An arginine on a short loop between two helices was the landmark of this site, a positive charge at the edge of a largely hydrophobic patch. The target was a Fis family transcriptional regulator from Caballeronia, possibly just one domain of it, and the binder was a helical miniprotein of 63 residues.

Target sequence: MGLQSRLAFEAVLHGKASRRDVLGVVQATLLTGFITEAGHGLLELGFIRQVEDEVLSILHSGEKDATWEFSEALLTSLRQIINEHDRQLRETRLGIVIAAVQKLDRRIASSSSKLSAA

Starting binder: SSRLKRLARTVWKQLQSAKNDEEQERILRSFLRRYGFPNAGERSLTAIAVFLIKFAIALRFDR

In silico complex, binder last:
């Protein structure tokens, strides 16, 4: 079931990402961060936070000029996060995951309010 | 599809109203039983729940 996040990452890796694919990677990174913050992560939180900033920057920039470019260093970091994301979904108690998704939902709602004028 | 979109939002609302992990699990198992997956393992249950929730959340980004 972590397949959607991995497919989104594969699209990014091959330079074929849509906005939806980039959003999928952003959401996976943010959710990994929330679950790690709750004490259920194997990656350093600071590392995840740095990657979050980078992918959010790419998302924001790409919405303006329809271009989503990822550096090789960032792609290497994202592979680690996608692997951790998959592990977290396999091994983390449902209640912890649901709570992290609630945080993600609130984060997205705030961003959608600020990003959309329509 | 709009049918999956409505379903994902319904399940998400129910999960948010659940009082504990046991009720969350019951909600997901009821959903899966209805759609032909009555014996999904606990790991599959978590992954499916996250998939549905991400789908519902992603639709909020897709105008």
């Amino acid at each position: 079931m972590g397949l959607q996040s991995r497919l989104a990452f594969e699209a990014v890796l091959h330079g074929k990402a849509s906005r939806r694919d980039v959003l999928g990677v952003v959401q996976a990174t943010l959710l990994t961060g929330f679950i790690t913050e709750a004490g259920h992560g194997l990656l350093e939180l600071g590392f995840i936070r740095q990657v979050e900033d980078e992918v959010l920057s790419i998302l924001h920039s790409g919405e303006k000029d329809a271009t989503w470019e990822f550096s090789e260093a960032l792609l290497t970091s994202l592979r680690q996060i996608i692997n951790e994301h998959d592990r977290q979904l396999r091994e983390t108690r449902l209640g912890i995951v649901i709570a992290a998704v609630q945080k993600l939902d609130r984060r997205i709602a705030s961003s959608s309010s600020k990003l959309s004028a329509a | 599809s709009s049918r999956l979109k409505r379903l994902a939002r319904t399940v998400w609302k129910q999960l948010q109203s659940a009082k504990n992990d046991e009720e969350q699990e019951r909600i997901l198992r009821s959903f899966l039983r209805r759609y032909g997956f009555p014996n999904a393992g606990e790991r599959s249950l978590t992954a499916i729940a996250v998939f549905l929730i991400k789908f519902a959340i992603a639709l909020r980004f897709d105008r």

All structures and changes in binding described here were computational predictions, with nothing measured at the bench. Each mutant was made from the best design up to that point, the parent sequence, and compared with it.

## Position 24

Swapping Gln24 to Arg, in the binder's second helix, was favored by the calculation. The starting design had no reliable placement on the target, whereas the mutant laid Arg24 against the target's Leu94 and Gly95. The long aliphatic stem of arginine may have covered that patch well enough to offset having its charge near the landmark, Arg93. This mutant became the parent sequence.

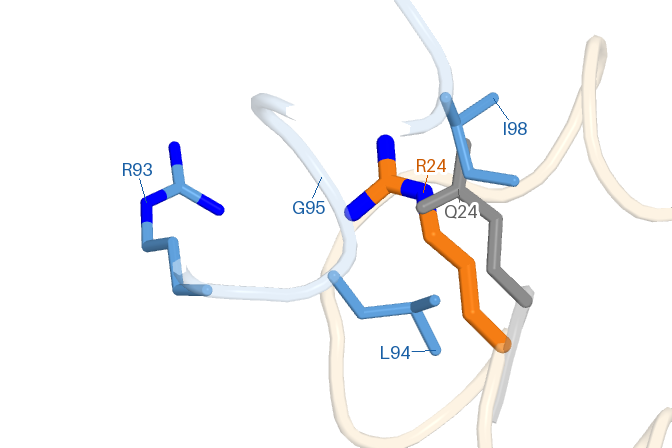
Gln24 to Arg beside Arg93, Leu94, Gly95 and Ile98, with the old side chain in gray, the new one in orange and target residues in blue. Each close-up shows one of several predicted models, with close polar atoms joined by dashes; the text goes by what most predictions agree on, which may be fewer bonds.

## Position 51

With Phe51 to Asp, in the third helix, predicted affinity rose sharply. The phenylalanine had rested on the target's Met1; the aspartate hydrogen-bonded to the backbone of Leu3 and packed against Gln4. Those residues begin a target helix, where free backbone amides suit a carboxylate, a likely reason for the gain. The binder's Trp12 also acquired a hydrogen bond to the target's Asp105. Asp51 joined Arg24 in the parent sequence.

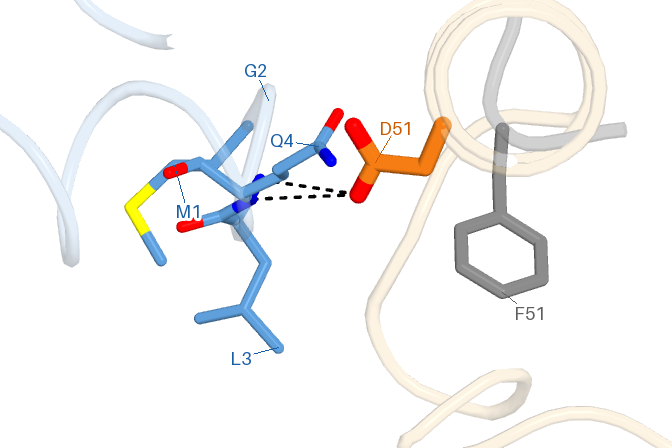
Phe51 to Asp, with the target's Met1, Gly2, Leu3 and Gln4.

## Position 21

Asp21 to His, in the second helix, was strongly disfavored by the calculation. The aspartate had formed a salt bridge with the target's Arg93, touched Leu94 and hydrogen-bonded to the Gly95 backbone. Histidine is bulkier and has no negative charge to offer, which probably explains why the mutant could no longer be placed with confidence.

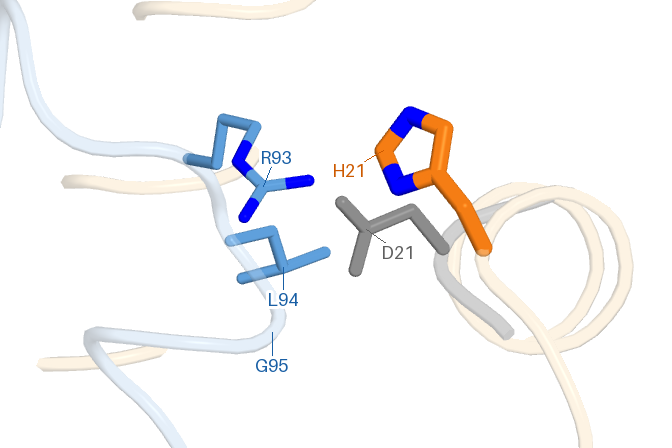
Asp21 to His, near the target's Arg93, Leu94 and Gly95.

## Position 53

Ile53 to Leu, in the third helix, was predicted to destabilize the complex severely. Isoleucine had packed against the target's Val101, and leucine reached both Val101 and Ile98. Elsewhere, however, the hydrogen bonds from binder Trp12 to Asp105 and from binder Gln16 to Gln102 disappeared, and Arg24 was no longer close to Arg93. The different branching may have nudged the binder out of register.

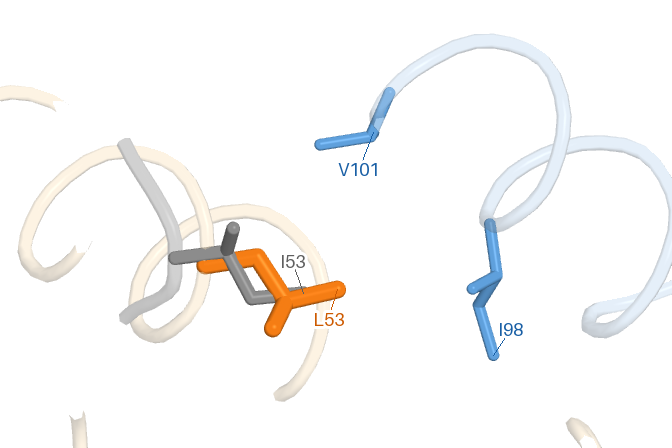
Ile53 to Leu against the target's Ile98 and Val101.

## Positions 12, 21 and 47

The predicted effect of combining Trp12 to Ser, Asp21 to Arg and Ala47 to Leu was strongly negative, and no dependable pose remained. Trp12, in the first helix, had covered the target's Ile98, Val101 and Gln102 while bonding to Asp105, a span serine cannot match. Arg21 reversed the charge that had paired with Arg93, and Leu47 added bulk where alanine had met Met1. The blame could not be divided among them.

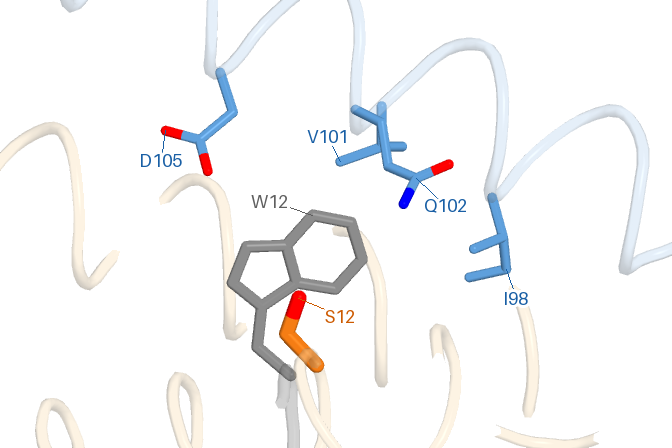
Trp12 to Ser, with the mutant laid onto the earlier pose beside the target's Ile98, Val101, Gln102 and Asp105.

## Position 47

Ala47 to Glu, in the third helix, left predicted affinity essentially unchanged. The glutamate kept alanine's contact with the target's Met1, added a hydrogen bond to its backbone and reached Leu89. Those gains may have been canceled by the cost of restraining a flexible, charged side chain. The parent sequence kept alanine.

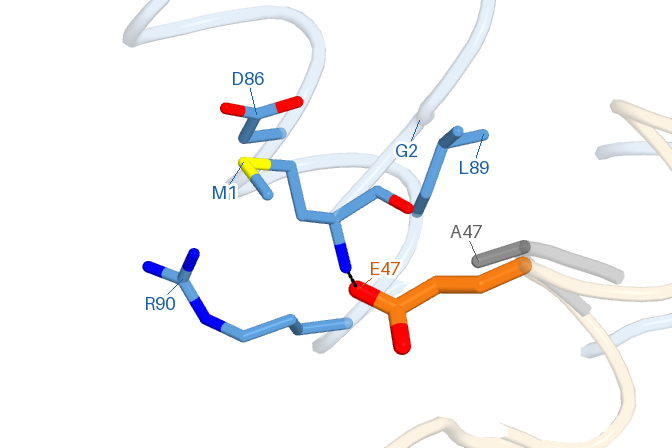
Ala47 to Glu among the target's Met1, Gly2, Asp86, Leu89 and Arg90.

## Position 43

The calculation was indifferent to Arg43 to Ser, in the loop before the third helix. Arginine had only grazed the target's Met1 and Leu3, and serine still brushed Met1, so there was apparently little to lose. The swap was not carried forward.

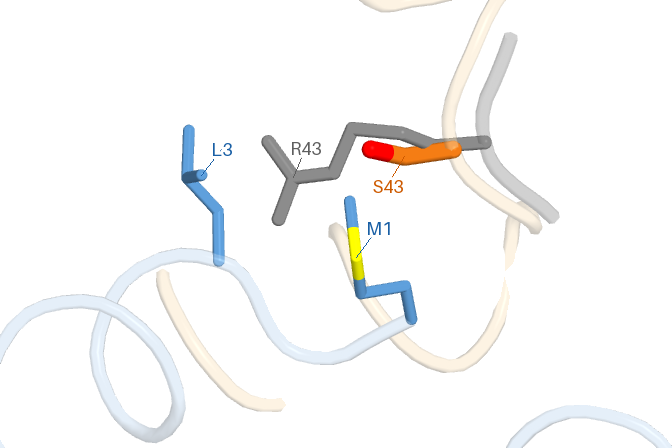
Arg43 to Ser, near the target's Met1 and Leu3.

## Positions 43, 44 and 46

Predicted affinity fell when Arg43 to Lys, Ser44 to Asp and Thr46 to Ile were made together. The two loop residues gave up their faint contacts, with the target's Met1 and Leu3 for position 43 and with Leu89 for position 44. Ile46, in the third helix, met Leu89, Leu94 and Val97 just as threonine had. Its extra bulk and missing hydroxyl were possible culprits, but no swap was isolated.

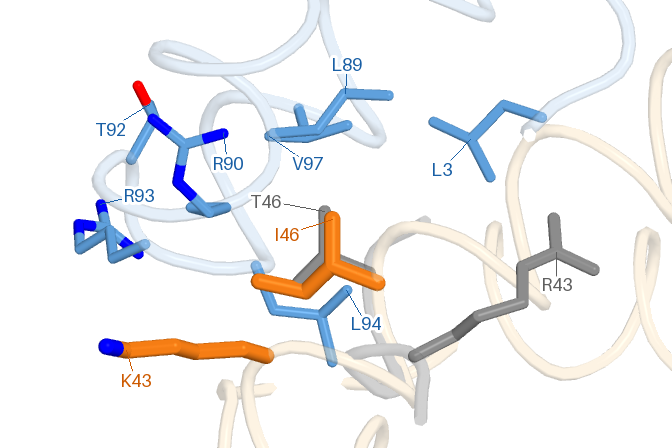
Thr46 to Ile and Arg43 to Lys, with target residues including Leu3, Leu89, Leu94 and Val97.

## Positions 28, 58 and 63

A mutant carrying Leu28 to Phe, Ala58 to Pro and Arg63 to Pro was disfavored by the calculation. Leu28 had packed against the target's Leu94, but phenylalanine found no lasting partner. Pro58 just reached Ile108 and could have distorted the third helix, while position 63 stayed out of steady contact.

The binder seemed to shift as a whole. Its Leu59 now met the target's Leu23 and Gln27, while Trp12 lost its bond to Asp105, Asp21 its packing on Leu94, and Ile53 its packing on Val101.

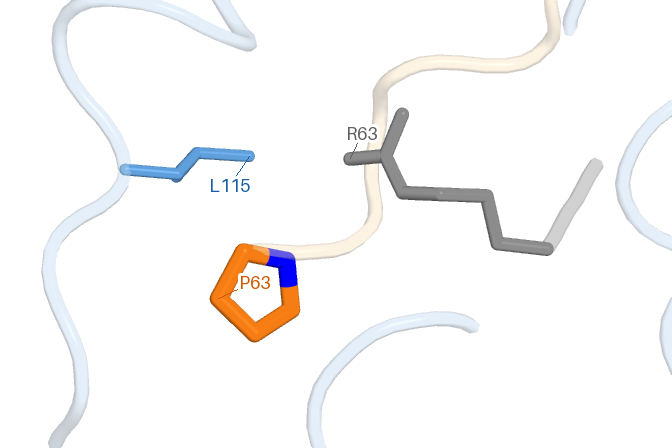
Arg63 to Pro near the target's Leu115, with the old binder laid onto the new pose.

## Positions 53, 57 and 60

Together, Ile53 to Met, Ile57 to Thr and Arg60 to Tyr had a negative predicted effect. Along the third helix, Met53 kept the contact with the target's Val101, but Thr57 only skimmed Asp105 where isoleucine had packed against Asp105 and Ile108. Tyr60 traded a salt bridge with Asp105 for glancing contacts with Gln4 and Arg20.

The binder's Ser44 gained a hydrogen bond to the Leu89 backbone, but Trp12 lost its bond to Asp105 and Asp51 its packing on Gln4. A looser hold around Asp105 was a plausible cause, though no single swap could be held responsible.

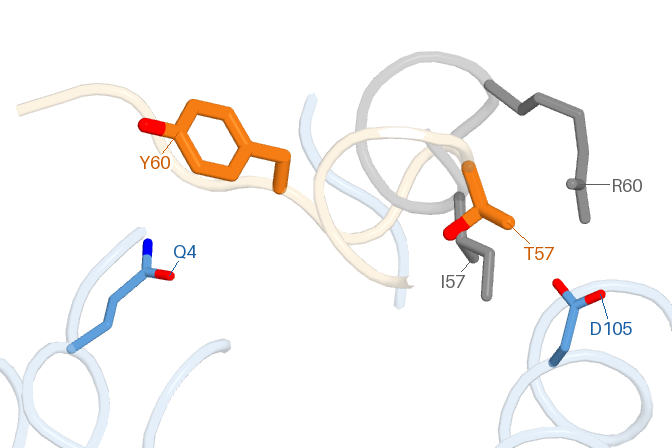
Arg60 to Tyr and Ile57 to Thr near the target's Gln4 and Asp105, with the old binder laid onto the new pose.

## Positions 24, 53 and 62

Predicted affinity dropped steeply with Arg24 to Asn, Ile53 to Trp and Asp62 to Ser, and the binder lost any convincing placement. Asparagine may have been too short to cover the target's Leu94 and Gly95 as arginine had, and tryptophan too large for the space beside Val101. Asp62 had made no stable contact, so it was the least obvious suspect.

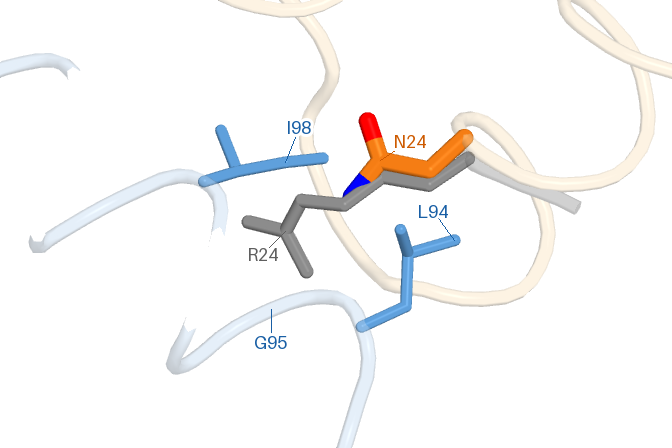
Arg24 to Asn, beside the target's Leu94, Gly95 and Ile98.

## Position 51

Asp51 to Thr was predicted to destabilize the complex. The hydrogen bond to the target's Leu3 backbone and the packing on Gln4 gave way to a slight touch on Met1, and the binder's Ile57 came off Ile108. A neutral hydroxyl appeared to be a poor substitute for the carboxylate.

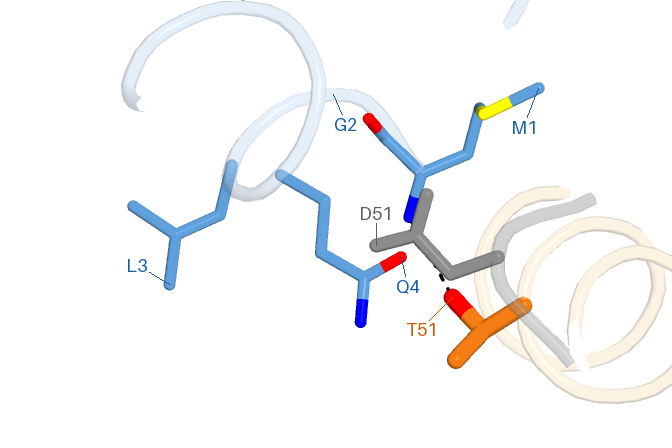
Asp51 to Thr, with the target's Met1, Gly2, Leu3 and Gln4.

## Position 46

The calculation disfavored Thr46 to Val. The two side chains are nearly the same shape, and both packed against the target's Leu89, Leu94 and Val97, so the contacts did not explain the loss. The hydroxyl may have mattered for local structure or solvation near the start of the binder's third helix.

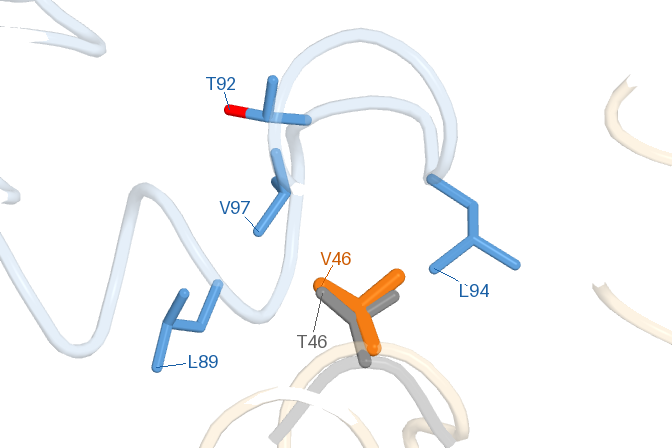
Thr46 to Val among the target's Leu89, Thr92, Leu94 and Val97.

## Position 16

For Gln16 to Lys, in the first helix, the predicted effect was negligible. Lysine still lay against the target's Gln102 but lacked glutamine's hydrogen bond to it, suggesting that this bond was worth little on its own. Glutamine stayed in the parent sequence.

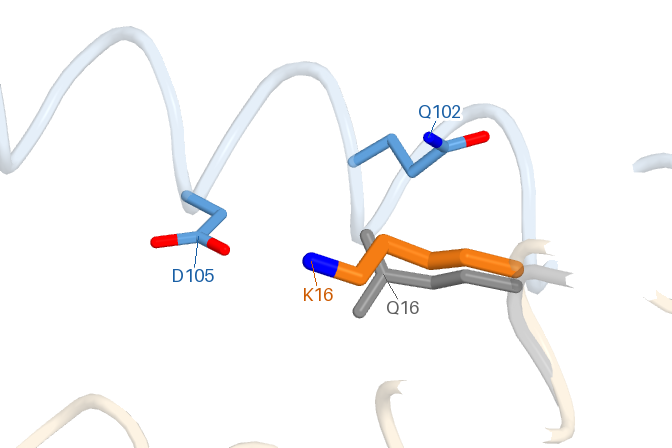
Gln16 to Lys, near the target's Gln102 and Asp105.

## Position 51

Asp51 to Lys had a large negative predicted effect. Lysine packed against the target's Met1 and Gln4, but its amine cannot accept a hydrogen bond from the Leu3 backbone, and a positive charge is ill suited to the start of a helix. Farther away, the binder's Trp12 lost its bond to Asp105 and Ile57 its contact with Ile108.

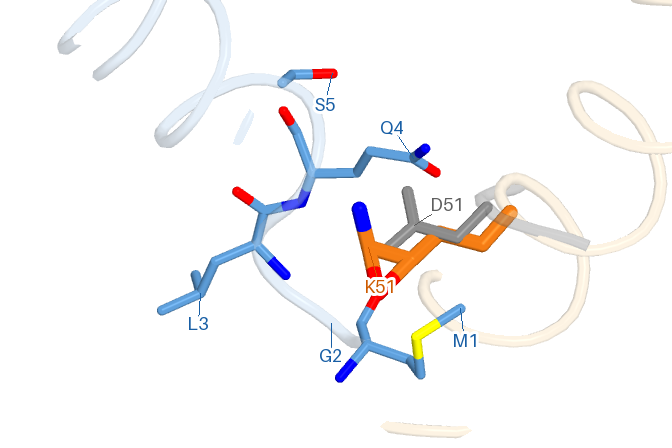
Asp51 to Lys beside the target's Met1, Gly2, Leu3, Gln4 and Ser5.

## Position 43

Arg43 to Ala was predicted neither to stabilize nor to destabilize the complex appreciably. Alanine settled against the target's Arg90 in place of arginine's marginal contacts with Met1 and Leu3. As with serine, the long side chain seemed dispensable, although the parent sequence retained it.

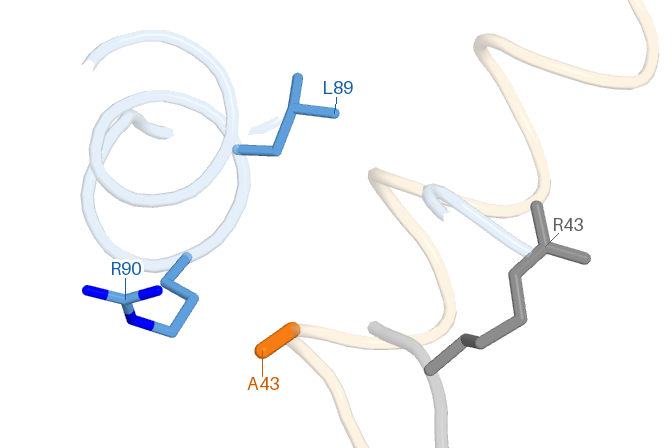
Arg43 to Ala near the target's Leu89 and Arg90, with the old binder laid onto the new pose.

## Position 57

Trimming Ile57 to Ala lowered predicted affinity. Isoleucine had packed against the target's Asp105 and Ile108, whereas alanine scarcely reached Asp105 and missed Ile108. Threonine had fallen short in the same way, and this single swap suggested that the position needed hydrophobic bulk to reach the target helix.

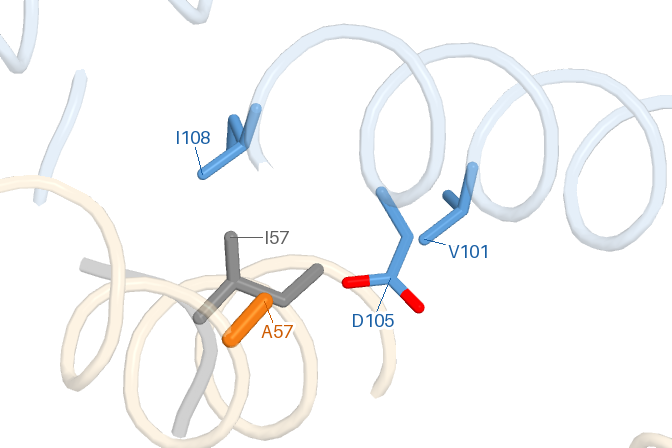
Ile57 to Ala, facing the target's Val101, Asp105 and Ile108.

## Position 51

Asp51 to Ser was disfavored by the calculation. Serine touched the target's Met1 and hydrogen-bonded to Gln4, but the bond to the Leu3 backbone was gone. Phenylalanine, threonine, lysine and serine had all lacked that bond and all trailed aspartate, which pointed to a specific need for a carboxylate there.

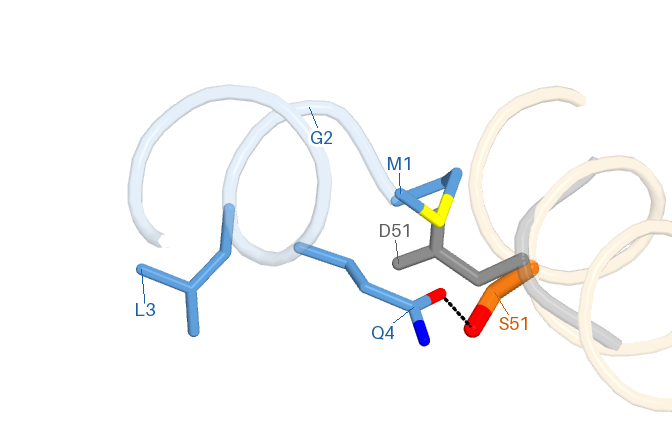
Asp51 to Ser, with the target's Met1, Gly2, Leu3 and Gln4.

## Positions 46, 58 and 59

The combination of Thr46 to Ser, Ala58 to Ile and Leu59 to Ala was predicted to stabilize the complex. Ser46 kept threonine's contacts with the target's Leu89 and Val97 but let go of Leu94. Nearby, the binder's Ser44 gained a hydrogen bond to the Leu89 backbone, and Ala47 came to rest on Leu89.

A smaller residue that kept its hydroxyl may have let this end of the helix sit closer. Positions 58 and 59 made no persistent target contact before or after, but they could have acted through the fold, so the credit belonged to the set. All three swaps were kept.

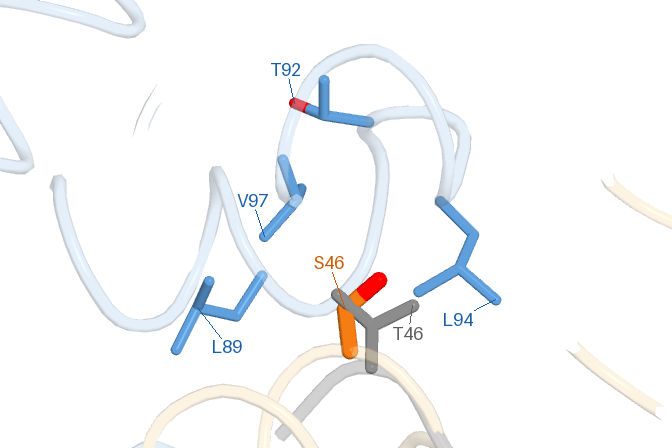
Thr46 to Ser among the target's Leu89, Thr92, Leu94 and Val97.

## The design and its target

That mutant was the best overall, with a confidently modelled interface and a large predicted gain over the start. It carried Arg24, Ser46, Asp51, Ile58 and Ala59.

Final binder: SSRLKRLARTVWKQLQSAKNDEERERILRSFLRRYGFPNAGERSLSAIAVDLIKFAIIARFDR

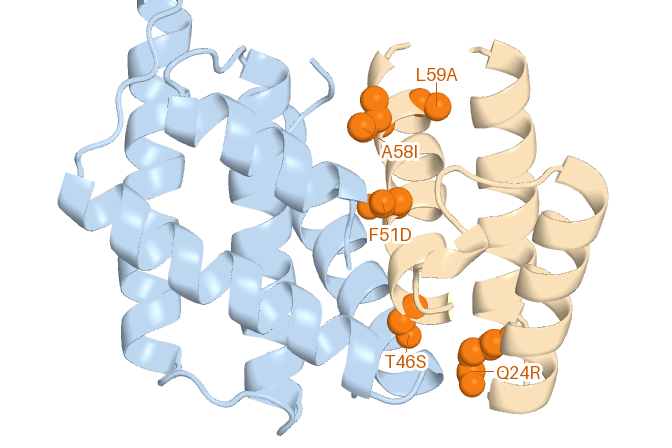
The whole final complex, with the target in pale blue, the binder in pale orange and side chains that differ from the start as orange spheres.

The predictions favored two aspartates on the binder, each accepting a backbone hydrogen bond: Asp51 at the target's Leu3, and Asp21 at Gly95, where it also paired with Arg93. Between them, the calculation favored well-fitted packing, with a long Arg24 over Leu94 and Gly95, Ile53 on Val101, and a small, hydroxyl-bearing residue at 46 against Leu89 and Val97. Hydrophobic Ile57 extended the interface to Ile108.

The best model also had the binder's Trp12 spanning Ile98, Val101 and Gln102, with both Trp12 and Arg60 bonded to Asp105, and Leu28 on Leu94, though these were never swapped alone. Its Val50 lay on Leu31 and Leu89, Lys54 bonded to Ser5, and Phe61 met Ile108, all untested. Positions 16, 43 and 47 tolerated the single swaps tried.

The predictions argued against removing either aspartate, especially for a positive charge at 51, and against shrinking Ile57, putting valine at 46 or reshaping Ile53, even to leucine. They gave little reward for an extra contact as such, and favored designs that kept the first and third helices seated around the target's Asp105.